# Antibody variants against a Methanoregulaceae response regulator receiver protein

Target sequence: MSGETILVVEDEGLIALHMTEVLERAGYRISGTVYSGERALRTLDTSPQPDLVLMDIGLAGSIDGIETAKKIRQRFIFPIIFLTAYSDEARIEKAKEVSSTGFLVKPVTEEDLITAIRRALDQPAGS

Starting antibody Fv, with heavy (HC) and light (LC) chains each numbered sequentially: VH: QVQLVQSGAEVKKPGSSVKVSCKASGGSFSKSAIHWVRQAPGQGLEWIGNILLASGDTNYNQKFKGRATITADKSTSTAYMELSSLRSEDTAVYYCARQQWRGKNLLNYWGQGTLVTVSS VL: QIQLTQSPSSLSASVGDRVTITCSASSSVSYIYWYQQKPGKAPKAWIYYTSNLQSGVPSRFSGSGSGTDYTLTISSLQPEDFATYYCQQSYGGLYTFGGGTKVEIK

This is the structural model for those sequences.
């Protein structure tokens, strides 16, 4: 799966680093790793867009992952996959209103991460 | 295969409205955006607006001052553009174009165009 | 909204010529897209993100630029390249086309 680019929006540095390693090993390119929704929006305004955004649903800062995704959807249609805590049901229900959204529950296995991304990018399984 | 098929040519009087349809086939309808672009005879391309099909959000060129309305019907995979208060300057070929989620803001697929003629 | 000005509006060139088309934005944009249109036909996507060729576009085409100033270059013009070329931008989710540059046979 070489060539597809992913923007990682995650404010927990070790989680972001681990996901970056897994994704690069699977053949994806990381267009950036940013720690807030505000920084993600600025990155989308100033850089070539990624093919997919992987985003913590409960980002710290002035806007959370759901608000960030809604702003992204005003202008972009690439897939967004949310990372969520197991018991974040209220946020999950709100996030379902953002189209082209997938969910992964932390802690995320490598297999589940790659499978979710392949599905979001309409890529064949097991290639 | 991805295809966009538009409704047929129309002749309209000034002051009336026109609604052009664009039926999409192939690919995932909900993972795309439909754009409307017109081209007056011998002139360049002019973007009217779009609809992001998953969210339903629309964006418009300010020049149309709310005269254009873009909608979609997911059950029939059809997008529509309605232009009201028609003037002779609105005579043009109206294209729909599809931006797929992997299209990087590029308009990858275009309909055949619909000629709208506004004459008194 | 950002306006795009293309220059020249038309040009005449011979097969084998190097052709350069410019696209100027009224304010800074991140990237420019290019479309090719032949008479009676819908435009075709040609270049995305300023410099990336769409699949099937010959390598004699190239794009470059940043900020407000962008170019499309054809290194050695071929008969099938006679067409009108449009630049396009999408900053802020609002799309604008340039006025077009018609490339004609000399």
């Amino acid at each position: 799966m070489s060539g597809e680019t992913i923007l990682v929006v995650e404010d927990e540095g070790l989680i972001a680093l681990h996901m970056t390693e897994v994704l690069e090993r699977a053949g994806y390119r990381i267009s950036g790793t940013v720690y807030s929704g505000e920084r993600a929006l600025r990155t989308l305004d100033t850089s070539p867009q990624p093919d997919l955004v992987l985003m913590d649903i409960g980002l710290a800062g002035s806007i959370d992952g759901i608000e960030t995704a809604k702003k992204i959807r005003q202008r972009f249609i690439f897939p967004i996959i949310f990372l969520t805590a197991y018991s974040d049901e209220a946020r999950i229900e709100k996030a379902k209103e953002v189209s082209s959204t997938g969910f992964l529950v932390k802690p995320v296995t490598e297999e589940d991460l790659i499978t979710a991304i392949r599905r979001a990018l309409d890529q064949p399984a097991g290639s | 295969q991805v295809q966009l098929v538009q409704s047929g040519a129309e002749v309209k009087k000034p002051g009336s409205s026109v609604k052009v349809s664009c039926k999409a086939s192939g690919g995932s309808f909900s993972k795309s955006a439909i754009h409307w672009v017109r081209q007056a005879p011998g002139q360049g391309l002019e973007w009217i607006g779009n609809i992001l099909l998953a969210s339903g959000d629309t964006n418009y060129n300010q020049k149309f001052k709310g005269r254009a309305t873009i909608t979609a019907d997911k059950s029939t995979s059809t997008a529509y553009m309605e232009l009201s208060s028609l003037r002779s300057e609105d005579t043009a070929v109206y294209y729909c174009a599809r931006q797929q989620w992997r299209g990087k803001n590029l308009l990858n697929y275009w309909g055949q165009g619909t000629l709208v003629t506004v004459s008194s | 909204q950002i306006q795009l000005t293309q220059s020249p509006s038309s040009l005449s060139a011979s097969v084998g010529d190097r052709v350069t088309i410019t696209c100027s934005a009224s304010s800074s944009v991140s990237y420019i897209y290019w479309y090719q249109q032949k008479p009676g036909k819908a435009p075709k996507a040609w270049i995305y993100y300023t410099s990336n060729l769409q699949s099937g576009v010959p390598s004699r085409f190239s794009g470059s630029g940043s900020g407000t100033d962008y170019t499309l270059t054809i290194s050695s013009l071929q008969p099938e390249d006679f067409a009108t070329y449009y630049c396009q931008q999408s900053y802020g989710g609002l799309y604008t086309f340039g006025g077009g540059t018609k490339v004609e046979i000399k």

All structures and binding effects here are computed predictions, and none is an experimental measurement.

## The HC CDR3 loop and the LC loops

Problem: The starting design is our first reference, the best design so far. Its HC Trp101 rests against target Ile77, Pro79, Leu121 and Asp122, while HC Arg102 forms a salt bridge with target Glu4 and a hydrogen bond to the Leu121 backbone. Do HC Trp101→Tyr and HC Arg102→Gly together strengthen or weaken the complex?

Solution: They are predicted to weaken it, and the variant cannot be placed reliably on the target. A smaller ring, a lost charge or a floppier loop could each be responsible.

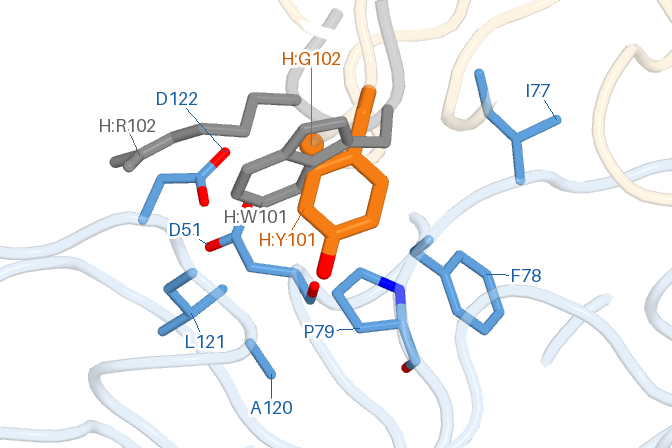
HC Trp101→Tyr and HC Arg102→Gly are overlaid on the reference pose near target Ile77, Pro79, Leu121 and Asp122, with old side chains gray, new ones orange and target residues blue. Each close-up shows one of several predicted models, with close polar atoms joined by dashes; the text counts only contacts that most of the models share.

Problem: LC Tyr31 in CDR1 lies against target Pro48, and LC Tyr91 in CDR3 grazes target Asp45. After LC Tyr31→Arg and LC Tyr91→Trp, does the binder attach better?

Solution: No, it is predicted to attach less well, with an uncertain pose. Arginine may suit the proline less than an aromatic ring does, but the replacements are not separated here.

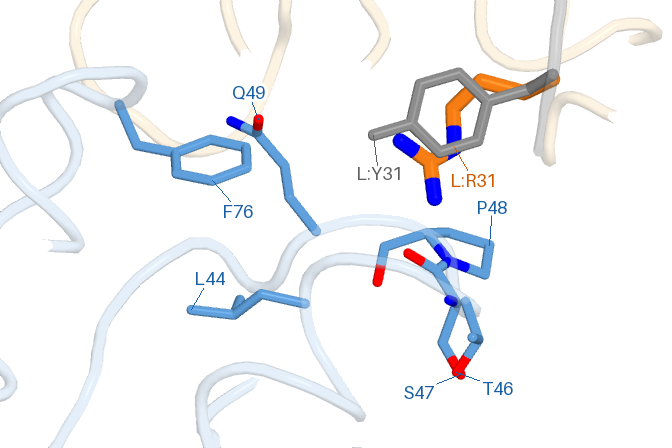
LC Tyr31→Arg is overlaid on the reference pose near target Thr46, Ser47 and Pro48.

Problem: HC Lys104 in CDR3 just reaches target Asp51, as LC Tyr91 does target Asp45. Gain, loss or no change from HC Lys104→Tyr with LC Tyr91→Leu?

Solution: A predicted loss. No dependable pose emerges, and the faint original contacts do not explain the result.

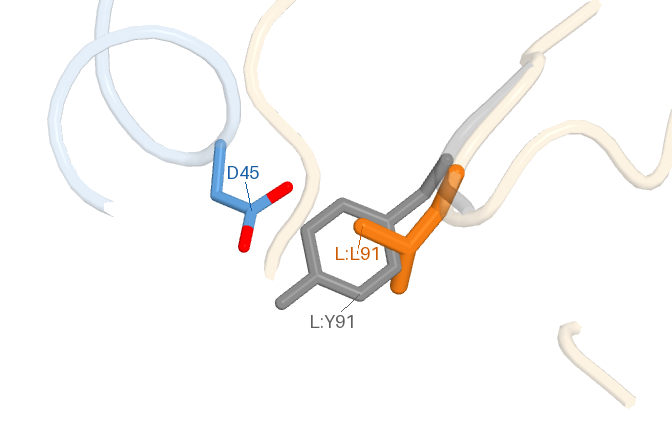
LC Tyr91→Leu is overlaid on the reference pose beside target Asp45.

Problem: LC Tyr49 in CDR2 brushes target Gln49. Does LC Tyr49→Trp strengthen or weaken the complex?

Solution: It weakens the modelled complex and leaves its arrangement in doubt. The larger ring may fit poorly beside this target loop.

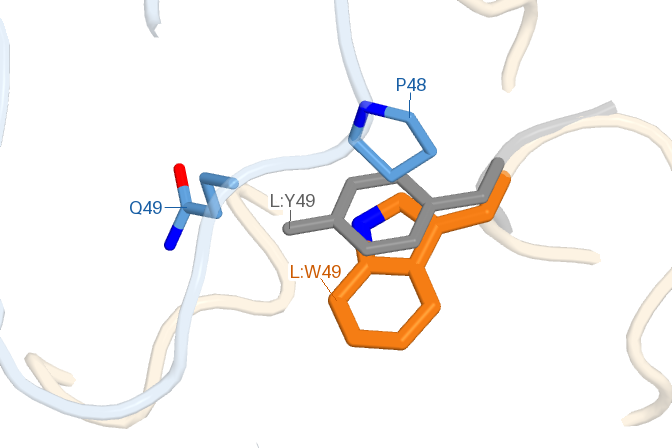
LC Tyr49→Trp is overlaid on the reference pose beside target Pro48 and Gln49.

## HC CDR2 and the region around target Arg73

Problem: HC Asp57 in CDR2 makes only glancing contact with target Arg73. Can you say whether the binder attaches better after HC Asp57→Asn?

Solution: Yes, it is predicted to attach better, and this variant becomes the reference. HC Asn57 hydrogen-bonds to the backbone of target Arg73. The replacement keeps the size, removes a negative charge and adds a hydrogen-bond donor, and either difference could help.

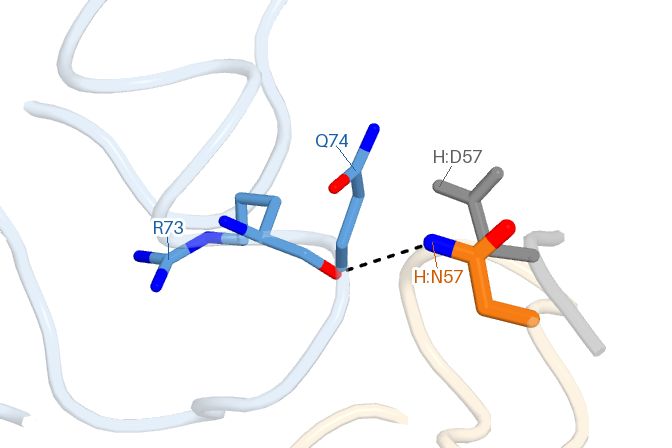
HC Asp57→Asn is shown with target Arg73 and Gln74.

Problem: HC Asn57 now bonds to the target Arg73 backbone, and LC Tyr31 leans on target Ser47. Gain, loss or no change from HC Asn57→Thr with LC Tyr31→Asn?

Solution: A large predicted loss, with no trustworthy pose. Threonine branches close to the backbone and may fit awkwardly, while asparagine lacks tyrosine's broad face. Either or both could be the cause.

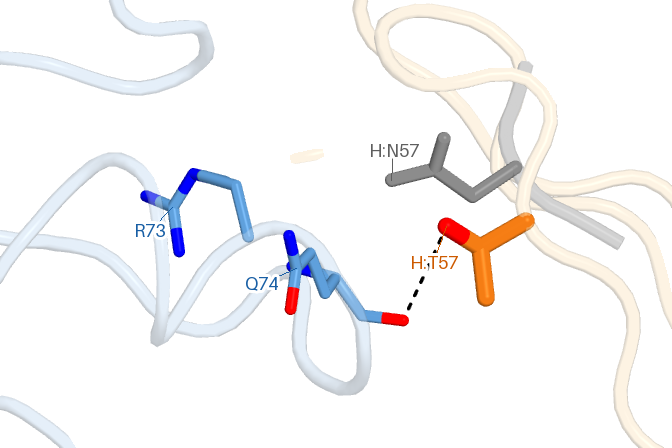
HC Asn57→Thr is shown with target Arg73 and Gln74.

Problem: In the reference, HC Arg102 pairs with target Glu4 and Asp122 and bonds to the Leu121 backbone, while HC Asn57 holds the target Arg73 backbone. Do HC Asn57→Asp and HC Arg102→Val strengthen or weaken the complex?

Solution: They weaken it greatly in the prediction, and the pose is unresolved. Aspartate undoes the earlier gain. Valine cannot form salt bridges, which probably adds to the cost.

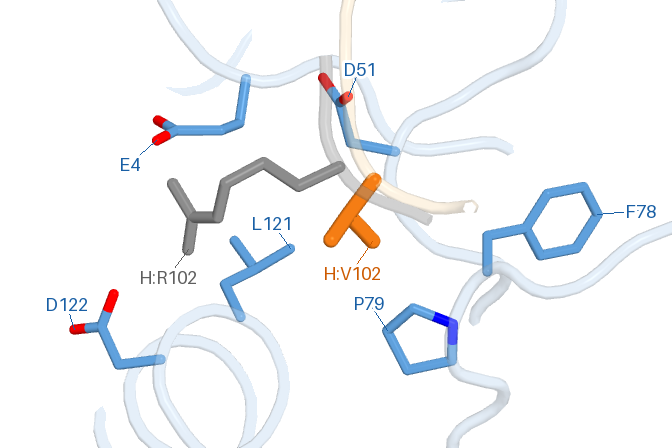
HC Arg102→Val is overlaid on the reference pose near target Glu4, Leu121 and Asp122.

Problem: HC Ala54 in CDR2 scarcely reaches target Ser99 and Ser100. After HC Ala54→Val, does the binder attach better than before?

Solution: Yes, predicted attachment is far better, and HC Val54 joins HC Asn57 in the reference. Valine nestles against target Arg73, Ile77, Ser99 and Ser100, and its backbone hydrogen-bonds to Ser99. Neighbouring HC Ser55 also comes to rest on target Arg73. The added methyl groups probably fill space that alanine leaves empty.

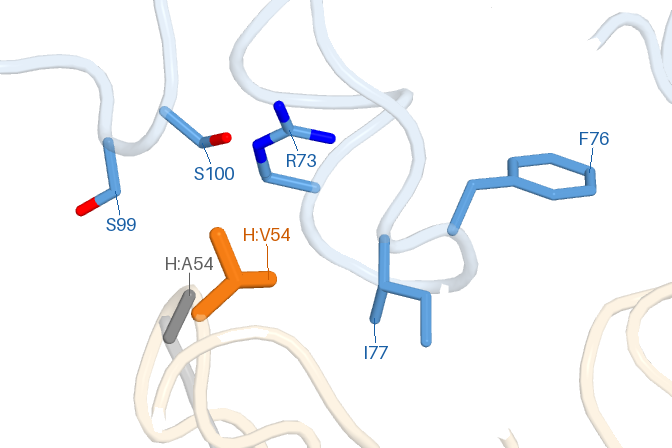
HC Ala54→Val is shown among target Arg73, Ile77, Ser99 and Ser100.

## The CDR1 loops

Problem: HC Lys31 skims target Ile77, and LC Tyr31 lies against target Ser47 and Pro48. Gain, loss or no change from HC Lys31→Arg with LC Tyr31→Phe?

Solution: A predicted gain, and both replacements enter the reference. HC Arg31 forms a salt bridge with target Asp122 and a hydrogen bond to the Ala120 backbone. LC Phe31 covers target Thr46, Ser47 and Pro48, although LC Ser30 loses its hydrogen bond to the target Thr46 backbone. This variant alone cannot assign the credit.

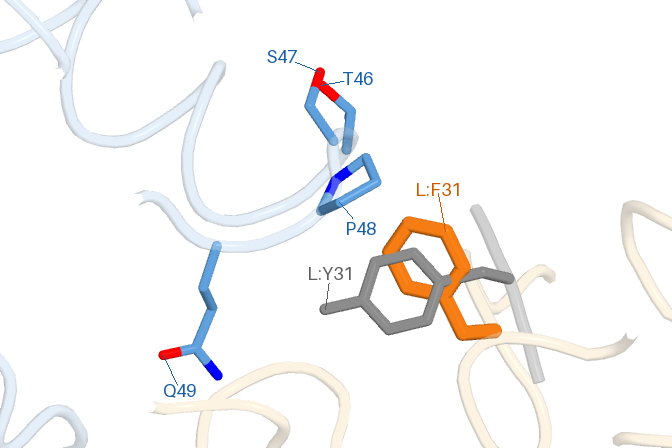
LC Tyr31→Phe is shown with target Thr46, Ser47 and Pro48.

Problem: HC Arg31 engages both target Asp122 and the Ala120 backbone. With LC Phe31 retained, does HC Arg31→Lys strengthen or weaken the complex?

Solution: It weakens the predicted complex. Lysine keeps the salt bridge but loses the backbone bond, while HC Val54 picks up contact with target Ser99 and Ser100. Positive charge alone seems insufficient: arginine's branched guanidinium group probably helps by reaching both partners.

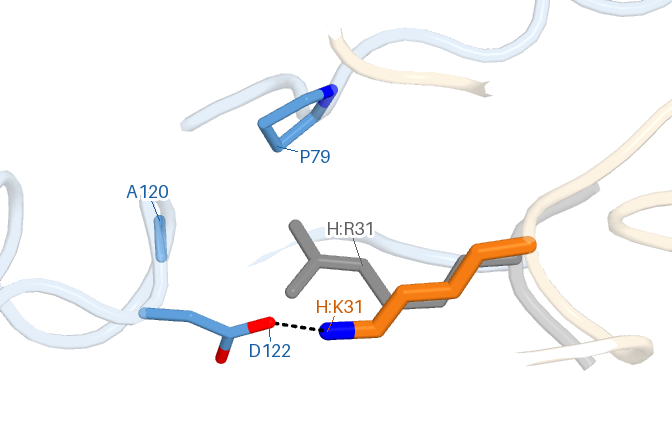
HC Arg31→Lys is shown with target Pro79, Ala120 and Asp122.

## The CDR3 loops

Problem: LC Tyr91 now sits against target Asp45. Would you expect the binder to attach better after LC Tyr91→Trp?

Solution: No, it is predicted to attach about as before, so tyrosine stays. Tryptophan meets the same aspartate, and LC Ser30 loses contact with target Thr46. This tolerance hints that LC Arg31 is the costly member of the earlier pair, though the reference differs.

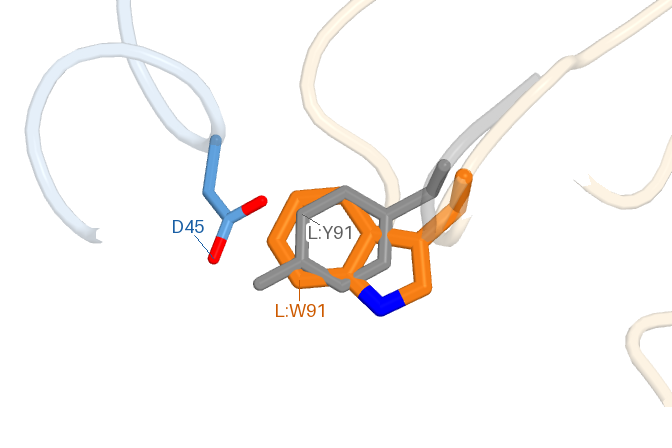
LC Tyr91→Trp is shown beside target Asp45.

Problem: HC Trp101 spans target Ile77, Pro79, Leu121 and Asp122. Gain, loss or no change from HC Trp101→Leu?

Solution: A computed loss. Leucine retains only target Ile77, and HC Gln99 loses its own contact with that residue. Although hydrophobic, leucine appears too small to cover the same surface as the indole ring.

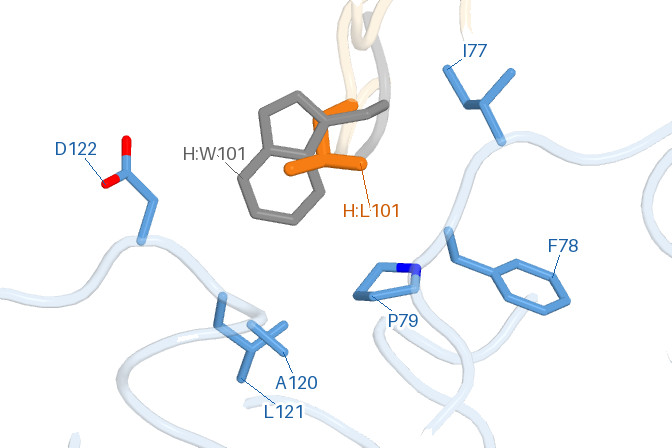
HC Trp101→Leu is shown with target Ile77, Pro79, Leu121 and Asp122.

Problem: Next door, HC Gln100 hardly meets target Ile77. Does HC Gln100→Leu strengthen or weaken the complex?

Solution: It does neither in the prediction, and the reference stands. Leucine's contact with target Ile77 is just as faint, suggesting that this side chain contributes little to the interface.

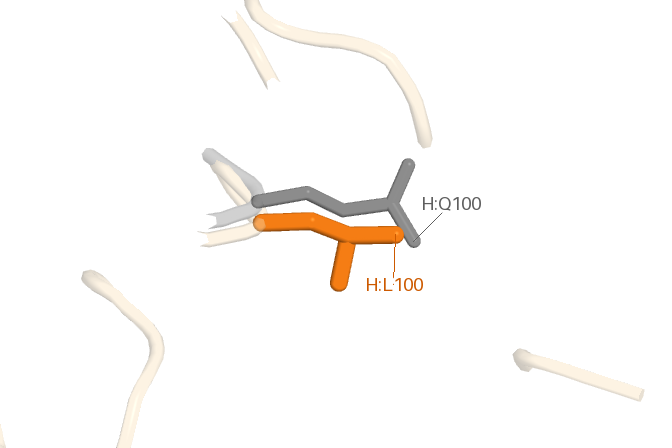
HC Gln100→Leu is shown with no target residue near enough to draw.

Problem: HC Gly103 lightly touches target Gln49, and LC Gly93 grazes target Arg75. Does the binder attach better after HC Gly103→Gln and LC Gly93→Glu?

Solution: No, it is expected to attach less well. HC Gln103 finds no lasting partner, and LC Glu93 only skims target Gln74 and Arg75, without a salt bridge. HC Lys104 gains contact with target Gln49, but LC Phe31 loses target Thr46 and LC Tyr91 loses target Asp45. One or both glycines may allow a loop shape that seats the light chain.

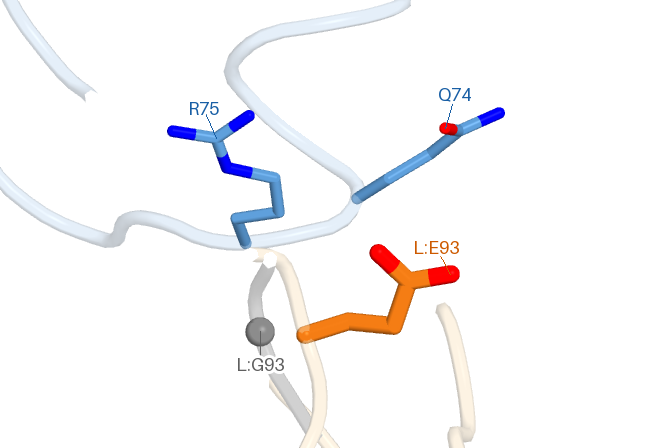
LC Gly93→Glu is shown beside target Gln74 and Arg75.

## The target surface from Arg73 to Pro79

Problem: HC Val54 presses against target Arg73 and Ile77, with its backbone bonded to target Ser99. Gain, loss or no change from HC Val54→Leu?

Solution: A predicted loss. Leucine keeps those contacts and adds target Ser100, but HC Ala33 and HC Gln99 lose target Ile77, and HC Trp101 loses target Asp122. The longer side chain may overfill the space and nudge neighbouring loops away.

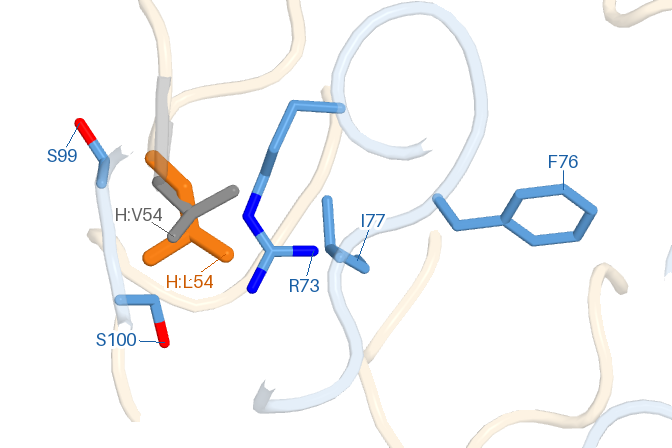
HC Val54→Leu is shown among target Arg73, Ile77, Ser99 and Ser100.

Problem: HC Asn57 bonds to the target Arg73 backbone and rests on target Gln74. Does HC Asn57→Leu strengthen or weaken the complex?

Solution: It is predicted to do neither, so asparagine stays. Leucine gives up the bond but still meets target Gln74, which gains hydrogen bonds with the HC Thr58 backbone and HC Asn59. These may compensate. Alternatively, asparagine's advantage over aspartate may come mainly from being uncharged, as leucine is too.

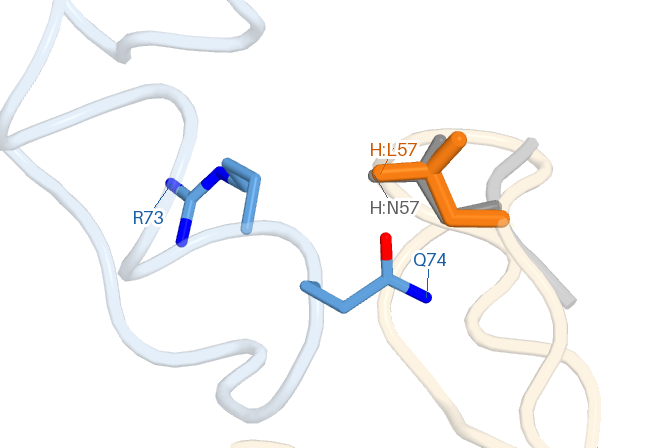
HC Asn57→Leu is shown with target Arg73 and Gln74.

Problem: The ring of HC Trp101 lies across target Ile77, Pro79, Leu121 and Asp122. Can you say whether the binder attaches better after HC Trp101→Ile?

Solution: No, it is modelled as attaching less well. Isoleucine keeps only target Pro79. Like leucine, it covers a fragment of the patch, which suggests that tryptophan's breadth matters.

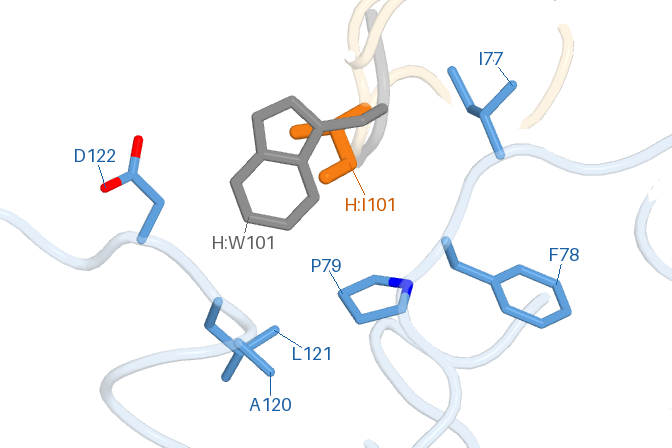
HC Trp101→Ile is shown with target Ile77, Pro79, Leu121 and Asp122.

## The whole interface

The best design overall carries HC Lys31→Arg, HC Ala54→Val, HC Asp57→Asn and LC Tyr31→Phe. It is predicted to bind far better than the start, and its interface is modelled with confidence.

Its sequence: VH: QVQLVQSGAEVKKPGSSVKVSCKASGGSFSRSAIHWVRQAPGQGLEWIGNILLVSGNTNYNQKFKGRATITADKSTSTAYMELSSLRSEDTAVYYCARQQWRGKNLLNYWGQGTLVTVSS VL: QIQLTQSPSSLSASVGDRVTITCSASSSVSFIYWYQQKPGKAPKAWIYYTSNLQSGVPSRFSGSGSGTDYTLTISSLQPEDFATYYCQQSYGGLYTFGGGTKVEIK

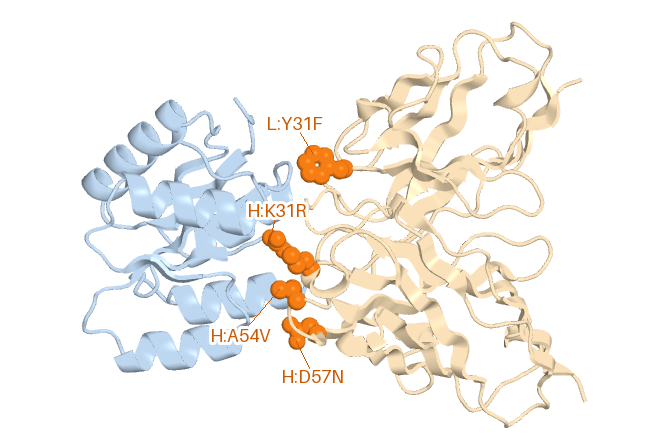
The final complex is shown with the target pale blue, the binder pale orange and the side chains that differ from the start as orange spheres.

What does this target want from a binder? The predictions favor a fitted hydrophobic centre around target Ile77. That means a broad aromatic ring at HC 101 and a compact branched side chain at HC 54, where valine outdoes both alanine and leucine. HC Ala33, Leu52 and Gln99 also line this centre, though no variant tests them.

Around it, they favor HC Arg31, which reaches target Asp122 and the Ala120 backbone, and uncharged asparagine or leucine at HC 57. They also favor tyrosine over tryptophan at LC 49, whereas LC 91 accepts either. Paired replacements give more tentative support to HC Arg102 near target Glu4, an aromatic ring at LC 31 over target Pro48, and glycines at HC 103 and LC 93.

The predictions argue against aliphatic replacements for HC Trp101, aspartate at HC 57, lysine at HC 31, and extra bulk at HC 54 that gains a local contact while costing others nearby.